# Side-chain changes in a minibinder against a helix-turn-helix protein

The binder covers a largely helical surface on a helix-turn-helix type 11 domain-containing protein from Gammaproteobacteria. This surface combines hydrophobic side chains with several basic ones and takes in neighbouring loops. The binder has 64 residues and meets it with helices 2 and 3 and the loop between them.

Target sequence: MTAQAGKTRALFYRRLYIAYLIDTGAAASVPVICRRTGMPRRTVQNVIQKMPDIGIQCRFSGGTRNGHYVIDDWGPIRRDWIEANLGRIRHAINCAPLTDSPQSSATKAL

Starting binder sequence: MTEKERILELLKKVKTSNELHDVLLDAVDLLEKKNESQGGPTEKQVDKFLEFLVKIIIAYLKSQ

Co-folded model of the target and the binder:
Amino acid sequence: MTAQAGKTRALFYRRLYIAYLIDTGAAASVPVICRRTGMPRRTVQNVIQKMPDIGIQCRFSGGTRNGHYVIDDWGPIRRDWIEANLGRIRHAINCAPLTDSPQSSATKAL
Amino acid sequence: MTEKERILELLKKVKTSNELHDVLLDAVDLLEKKNESQGGPTEKQVDKFLEFLVKIIIAYLKSQ
């Protein structure tokens, strides 16, 4: 029987998931990440600020209105491992797969 | 005996880069278990532990 994810796994997975959203372009700004994940703004900002702690280099590009984050280096983390484990990651951070419909092709447009 | 030494022992089992993620998760689970009676580690404890863990992993990868 697999152990269910604990609080510490959830905090670690949260960083991985937000980095993944940024790098794929699914959600690369704080407001979009908040809408996609249901996380509070301060939580998202803190996660992004803590990316270097796990070796992920993340920078802000652009101005305050049209800026977004970019992943420059994944460090020791593999994006394909995240992709293979997305269900487990989403479940652990209580971020239900939001889906097939709030596809944000409009958020990608600018 | 130290948490650093325990992590290094787990890393000796890594044969692929995907197994490195399993070591990361095992170490994270050890931190959770160590603090279980308090409802788990604080966010500050998690932050410090993850920074420490990544430094060990990077040092390990350089030694390969």

Nothing here is measured in a laboratory: all structures and outcomes are computed predictions. Each mutant is made from, and compared with, the working design, meaning the best sequence so far.

Initially, binder helix 2 runs across target Thr8, Arg9, Phe12, Tyr13, Arg78 and Trp81. Helix 3 faces target Thr8, Leu11, Phe12, Arg15, Lys50, Asp53 and Ile54.

## 1. His21→Trp

With His21→Trp, predicted binding is essentially unchanged. On binder helix 2, histidine rests against target Arg78 and Trp81 and hydrogen bonds to the Arg78 backbone. Tryptophan loses that bond but also reaches target Phe12, Leu16 and Ile77, so wider nonpolar contact may simply offset the polar loss. His21 stays.

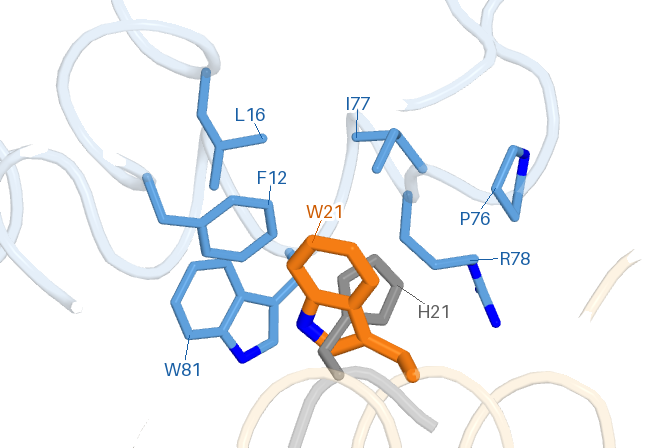
His21→Trp near target Phe12, Arg78 and Trp81, with the old side chain in gray, the new one in orange and target residues in blue. Throughout, dashed lines are the polar contacts of just the one model drawn; the text counts only contacts that most of the models share.

## 2. Leu50→Val

The Leu50→Val mutant scores below the working design. Leucine extends from binder helix 3 to the ring of target Phe12. The shorter valine may fail to span that distance, although the mutant cannot be placed reliably on the target, leaving its contacts unknown.

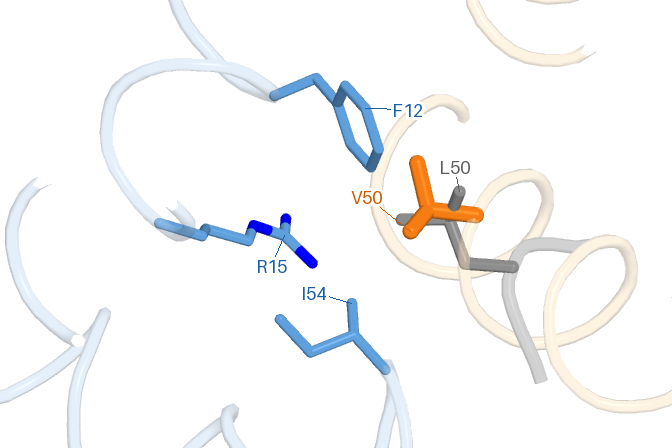
Leu50→Val with target Phe12, Arg15 and Ile54.

## 3. Gly39→Asp/Leu50→Phe

Predicted binding is reduced by Gly39→Asp/Leu50→Phe. Beforehand, Gly39 in the binder loop only grazes target Lys7, while Leu50 meets target Phe12. No dependable model of the mutant complex emerges. Lost loop flexibility or crowding by the new ring could be responsible, and this pair cannot distinguish them.

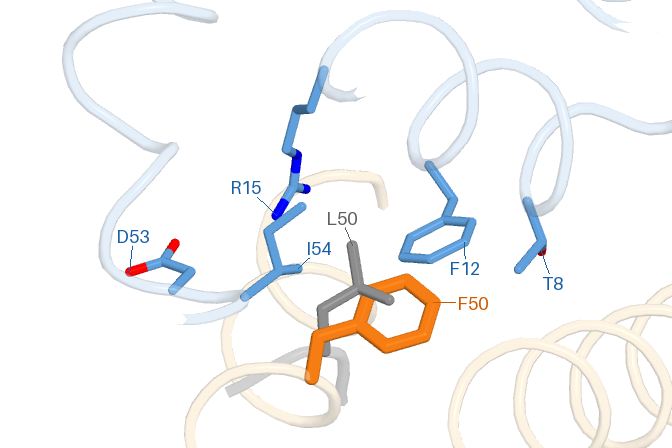
Leu50→Phe beside target Phe12, Arg15 and Ile54.

## 4. Val54→Phe

Predicted affinity rises sharply with Val54→Phe, which becomes the working design. On binder helix 3, valine contacts only target Ile54. Phenylalanine keeps that contact and adds target Phe12, Pro76 and Ile77, while binder Ile57 comes to rest on Pro76. The ring probably fills a hydrophobic hollow that valine is too small to occupy.

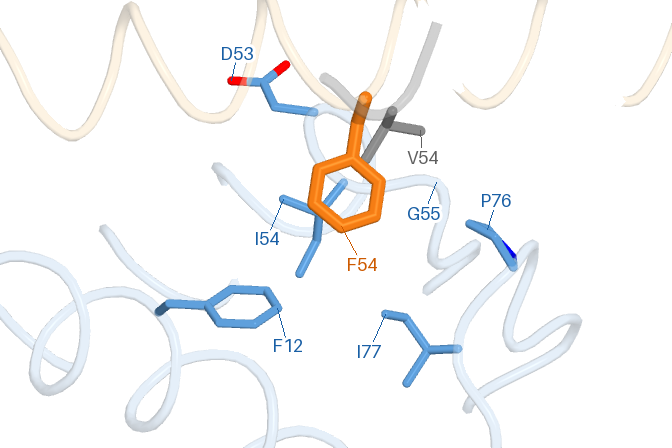
Val54→Phe among target Phe12, Ile54, Pro76 and Ile77.

## 5. Pro41→Asp

The predicted effect of Pro41→Asp is strongly negative. In the working design, this binder loop proline makes a backbone hydrogen bond to target Lys7, whereas aspartate hardly reaches that residue despite their opposite charges. Proline restricts the backbone and may hold the loop in a shape suited to the target.

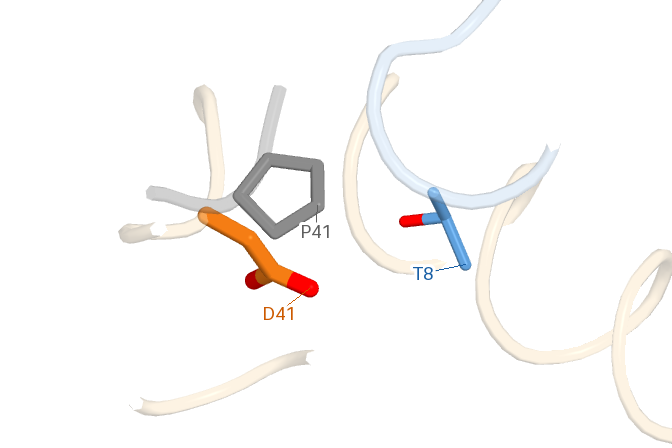
Pro41→Asp near target Thr8.

## 6. Asp47→Gln/Glu51→His

Computed binding goes down steeply with Asp47→Gln/Glu51→His, both on binder helix 3. Asp47 forms salt bridges with target Arg15 and Lys50; glutamine replaces them with a hydrogen bond to Arg15 and still lies against Lys50. Histidine removes the like-charge pairing of binder Glu51 with target Asp53 and adds a hydrogen bond there. The lost salt bridges plausibly outweigh that relief, but neither change is tested alone.

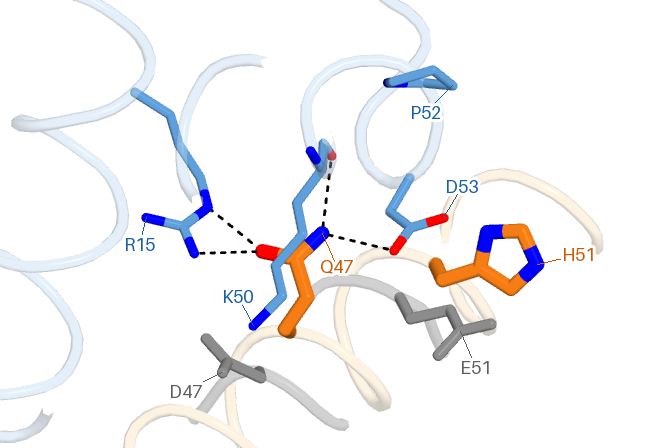
Asp47→Gln/Glu51→His facing target Arg15, Lys50 and Asp53.

## 7. Leu50→Phe

On its own, Leu50→Phe scores far below the working design. The ring retains leucine's contact with target Phe12 and extends to target Arg15 and Ile54, so lost contacts do not explain the drop. Since valine also fares poorly, this site may need the particular size and shape of leucine.

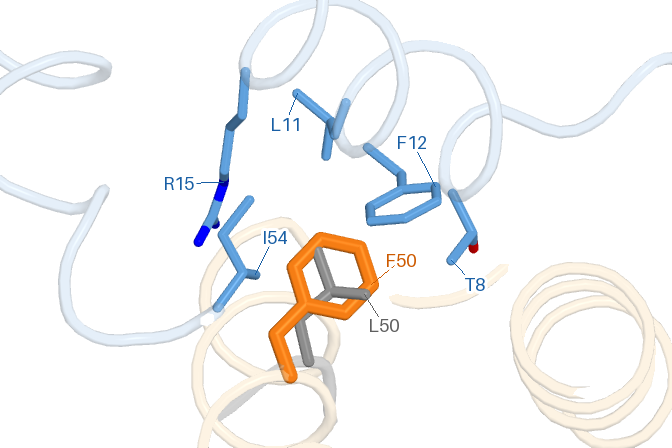
Leu50→Phe with target Leu11, Phe12, Arg15 and Ile54.

## 8. Leu31→Asn

Leu31→Asn improves predicted binding and is carried forward alongside Phe54. Both side chains lie against target Thr8 from binder helix 2, but the asparagine amide also hydrogen bonds to it. Binder Pro41 gains packing against target Lys7 as well. Because threonine carries a hydroxyl, a polar partner likely suits it better than a hydrocarbon does.

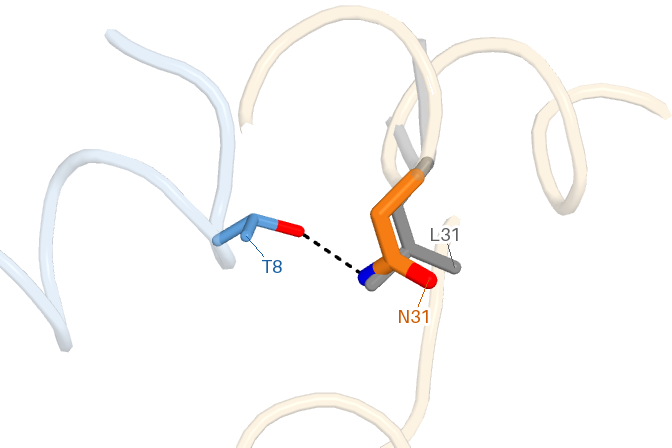
Leu31→Asn next to target Thr8.

## 9. Val46→Asn

With Val46→Asn, predicted affinity falls substantially. Valine on binder helix 3 nestles against target Lys7, Thr8 and Leu11. Asparagine gains a hydrogen bond to Thr8 but leaves Lys7, and binder Pro41 loses its backbone bond to that lysine. The new bond probably fails to repay the cost of placing an amide beside the hydrophobic Leu11.

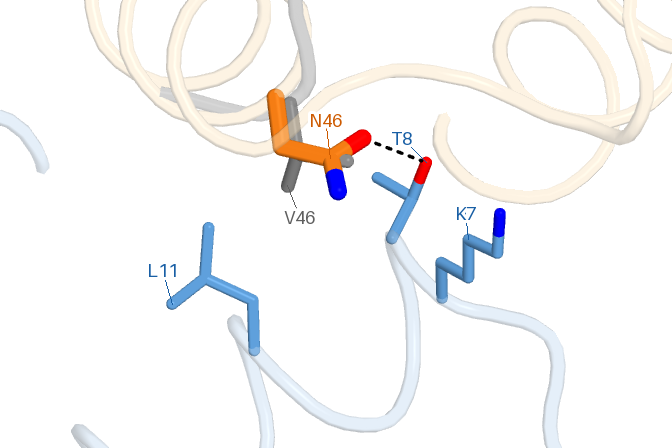
Val46→Asn among target Lys7, Thr8 and Leu11.

## 10. Pro41→Tyr

Pro41→Tyr greatly reduces predicted binding. Tyrosine preserves the backbone hydrogen bond to target Lys7 but lacks proline's packing there. Farther away, binder Leu25 separates from target Arg9 and Tyr13, even as new contacts form around target Thr8. As with aspartate, the loss of proline's rigidity may be what matters.

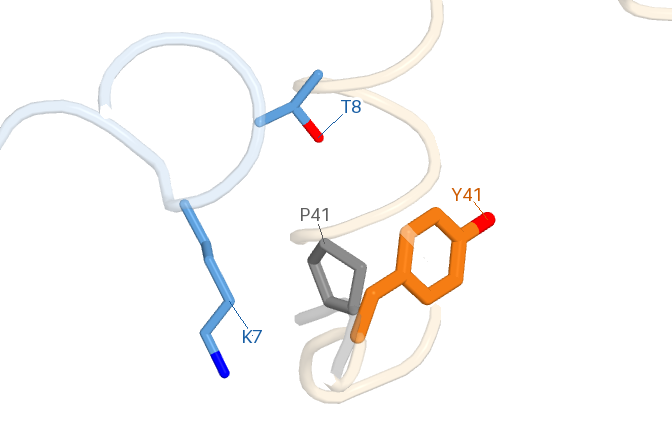
Pro41→Tyr beside target Lys7 and Thr8.

## 11. Leu25→Ala

The Leu25→Ala change has a negative predicted effect. From binder helix 2, leucine covers target Arg9, Tyr13 and Trp81, while alanine only brushes Arg9. Binder Leu20 and Leu24 pick up contacts with target Pro76 and Phe12, respectively, but these apparently do not compensate for uncovering the aromatic rings.

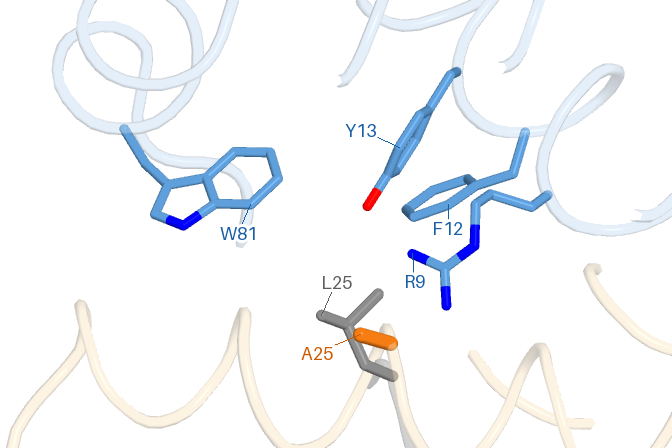
Leu25→Ala with target Arg9, Phe12, Tyr13 and Trp81.

## 12. His21→Tyr/Asn31→Ile

The His21→Tyr/Asn31→Ile mutant scores far below the working design. Tyrosine maintains the hydrogen bond to the target Arg78 backbone but no longer touches target Ile77. Isoleucine stays against target Thr8, yet its side chain cannot hydrogen bond as asparagine does. Either loss could contribute, and this mutant alone does not separate them.

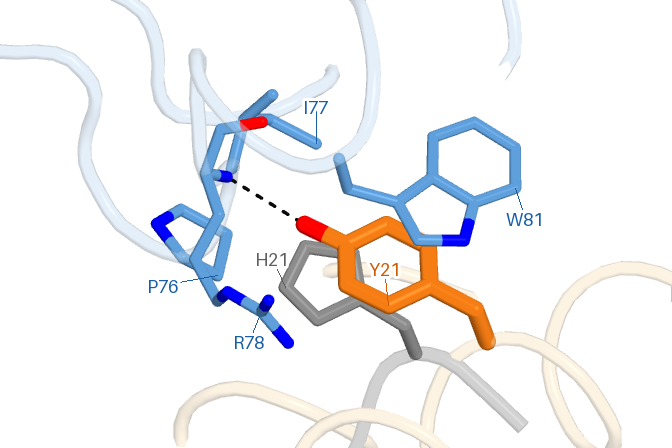
His21→Tyr near target Ile77, Arg78 and Trp81.

## 13. Val28→Phe/Glu32→Asp

Val28→Phe/Glu32→Asp leaves predicted binding about the same and is not adopted. On binder helix 2, phenylalanine touches target Thr8, Arg9 and Phe12, just as valine does. Aspartate keeps glutamate's hydrogen bonding to target Thr8 but drops the bond to the target Lys7 backbone. Both changes may be tolerated, or their effects may cancel.

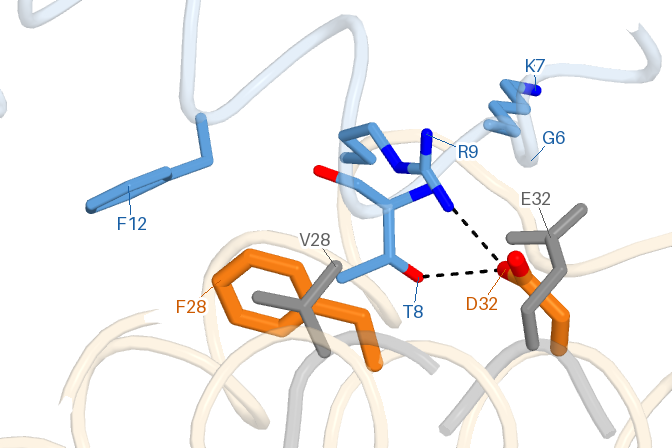
Val28→Phe/Glu32→Asp along target Lys7, Thr8, Arg9 and Phe12.

## 14. Val28→Gln

Computed binding goes down markedly with Val28→Gln. Valine lies over target Thr8, Arg9 and Phe12, whereas the mutant's position on the target is too uncertain to assign contacts. Given that the pair containing phenylalanine scores about level, polarity seems a likelier problem here than size.

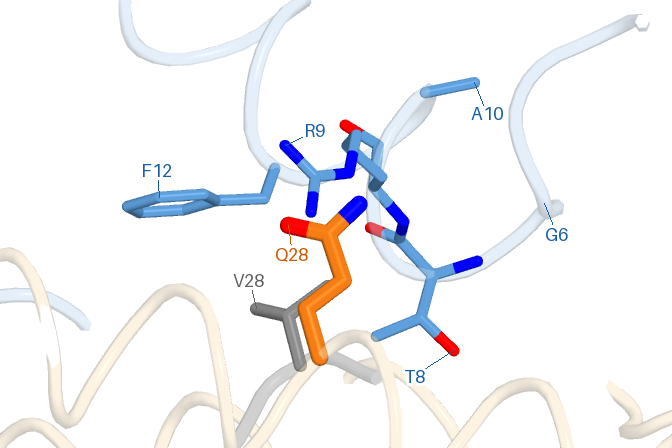
Val28→Gln, overlaid on the earlier design's pose, with target Thr8, Arg9 and Phe12.

## 15. His21→Tyr

Taken alone, His21→Tyr has a roughly neutral predicted effect, and histidine stays. Tyrosine again gives up target Ile77 while remaining against Arg78 and Trp81 and bonded to the Arg78 backbone. The large drop in mutant 12 therefore points to Asn31→Ile, at least in that combination, supporting a role for the hydrogen bond to target Thr8.

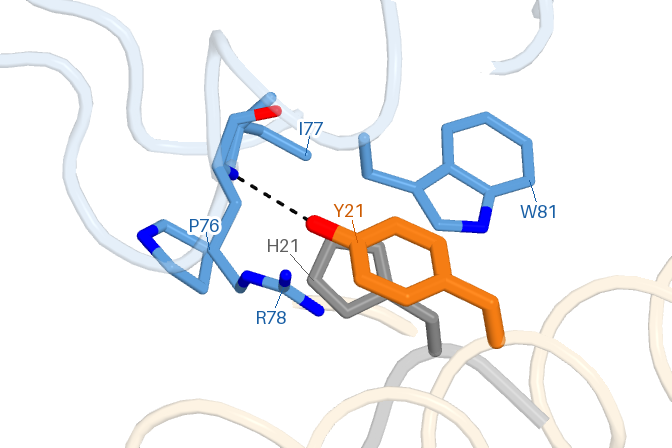
His21→Tyr with target Pro76, Ile77, Arg78 and Trp81.

## 16. Leu25→Phe/Phe49→Thr

Predicted affinity falls steeply for Leu25→Phe/Phe49→Thr. At binder position 25, phenylalanine trades target Tyr13 and Trp81 for Thr8 and Phe12 and adds a backbone hydrogen bond to Arg9. Meanwhile, binder Asn31 loses its hold on Thr8. Position 49 on helix 3 scarcely meets the target with either residue, although the change could disturb the binder's own core. Neither change can be singled out.

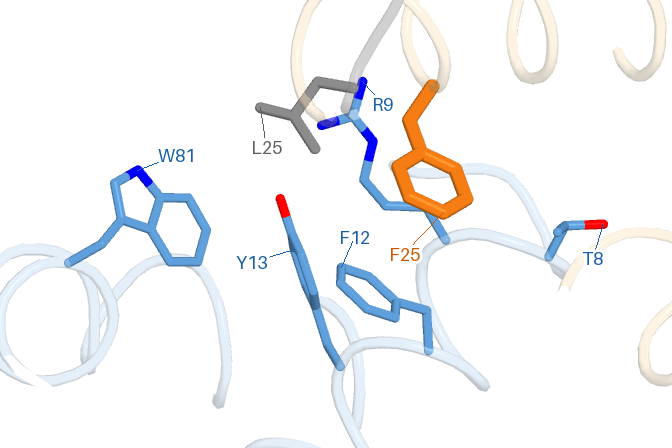
Leu25→Phe among target Thr8, Arg9, Phe12, Tyr13 and Trp81.

## 17. Leu24→Met/Glu32→Asp

Leu24→Met/Glu32→Asp scores above the working design and replaces it. On binder helix 2, leucine only skims target Phe12, whereas the longer, flexible methionine settles against Phe12, Pro76 and Ile77. Aspartate retains the hydrogen bonds to target Lys7 and Thr8 and adds one to the Arg9 backbone. A carboxylate is well suited to the exposed amides at the start of this target helix. Both changes may help, as neither is tested alone.

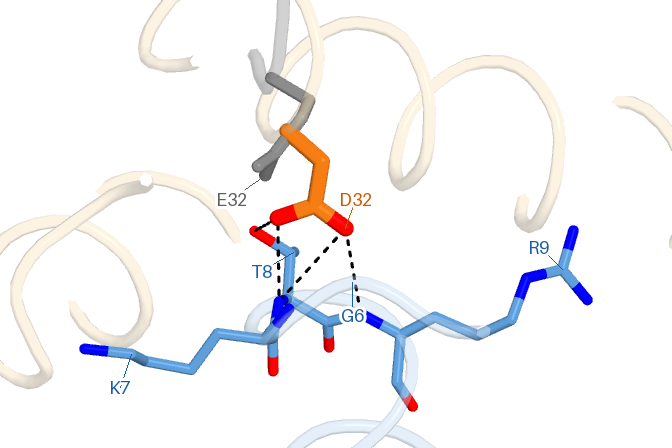
Glu32→Asp beside target Gly6, Lys7, Thr8 and Arg9.

## The resulting design and the target's preferences

The best design overall carries Leu24→Met/Leu31→Asn/Glu32→Asp/Val54→Phe. It scores far above the start, and its interface is predicted with confidence.

Final binder sequence: MTEKERILELLKKVKTSNELHDVMLDAVDLNDKKNESQGGPTEKQVDKFLEFLFKIIIAYLKSQ

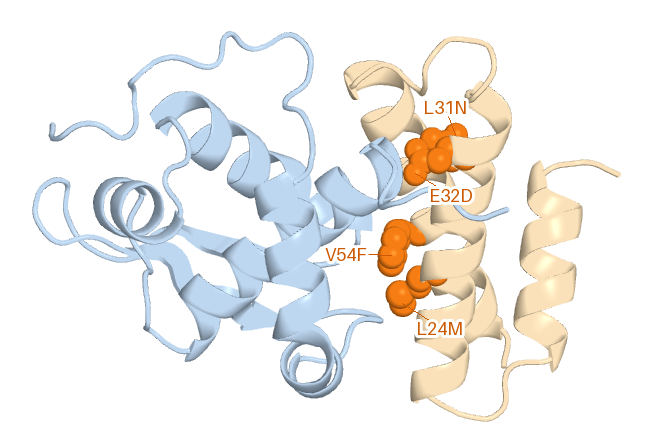
The whole final complex, with the target in pale blue, the binder in pale orange and side chains that differ from the start as orange spheres.

The predictions favor thorough hydrophobic coverage of target Phe12, Ile54, Pro76 and Ile77. An aromatic ring at binder position 54 gives the largest gain, and methionine at 24 may complement it. Nearby, leucine is preferred at binder positions 25 and 50, valine at 46 and a nonpolar residue at 28. Position 21 accepts histidine, tyrosine or tryptophan about equally.

Around target Lys7 and Thr8, the favored binder has a hydrogen-bonding asparagine at 31, an acidic residue at 32 and proline at 41. An aspartate at 47, pairing with target Arg15 and Lys50, also appears worth keeping.

The predictions argue against polar amides at binder positions 28 and 46, replacing the loop proline, trimming Leu25 to alanine, and either shrinking or enlarging Leu50. Added bulk and hydrogen bonds appear to help only where the target offers room and matching chemistry.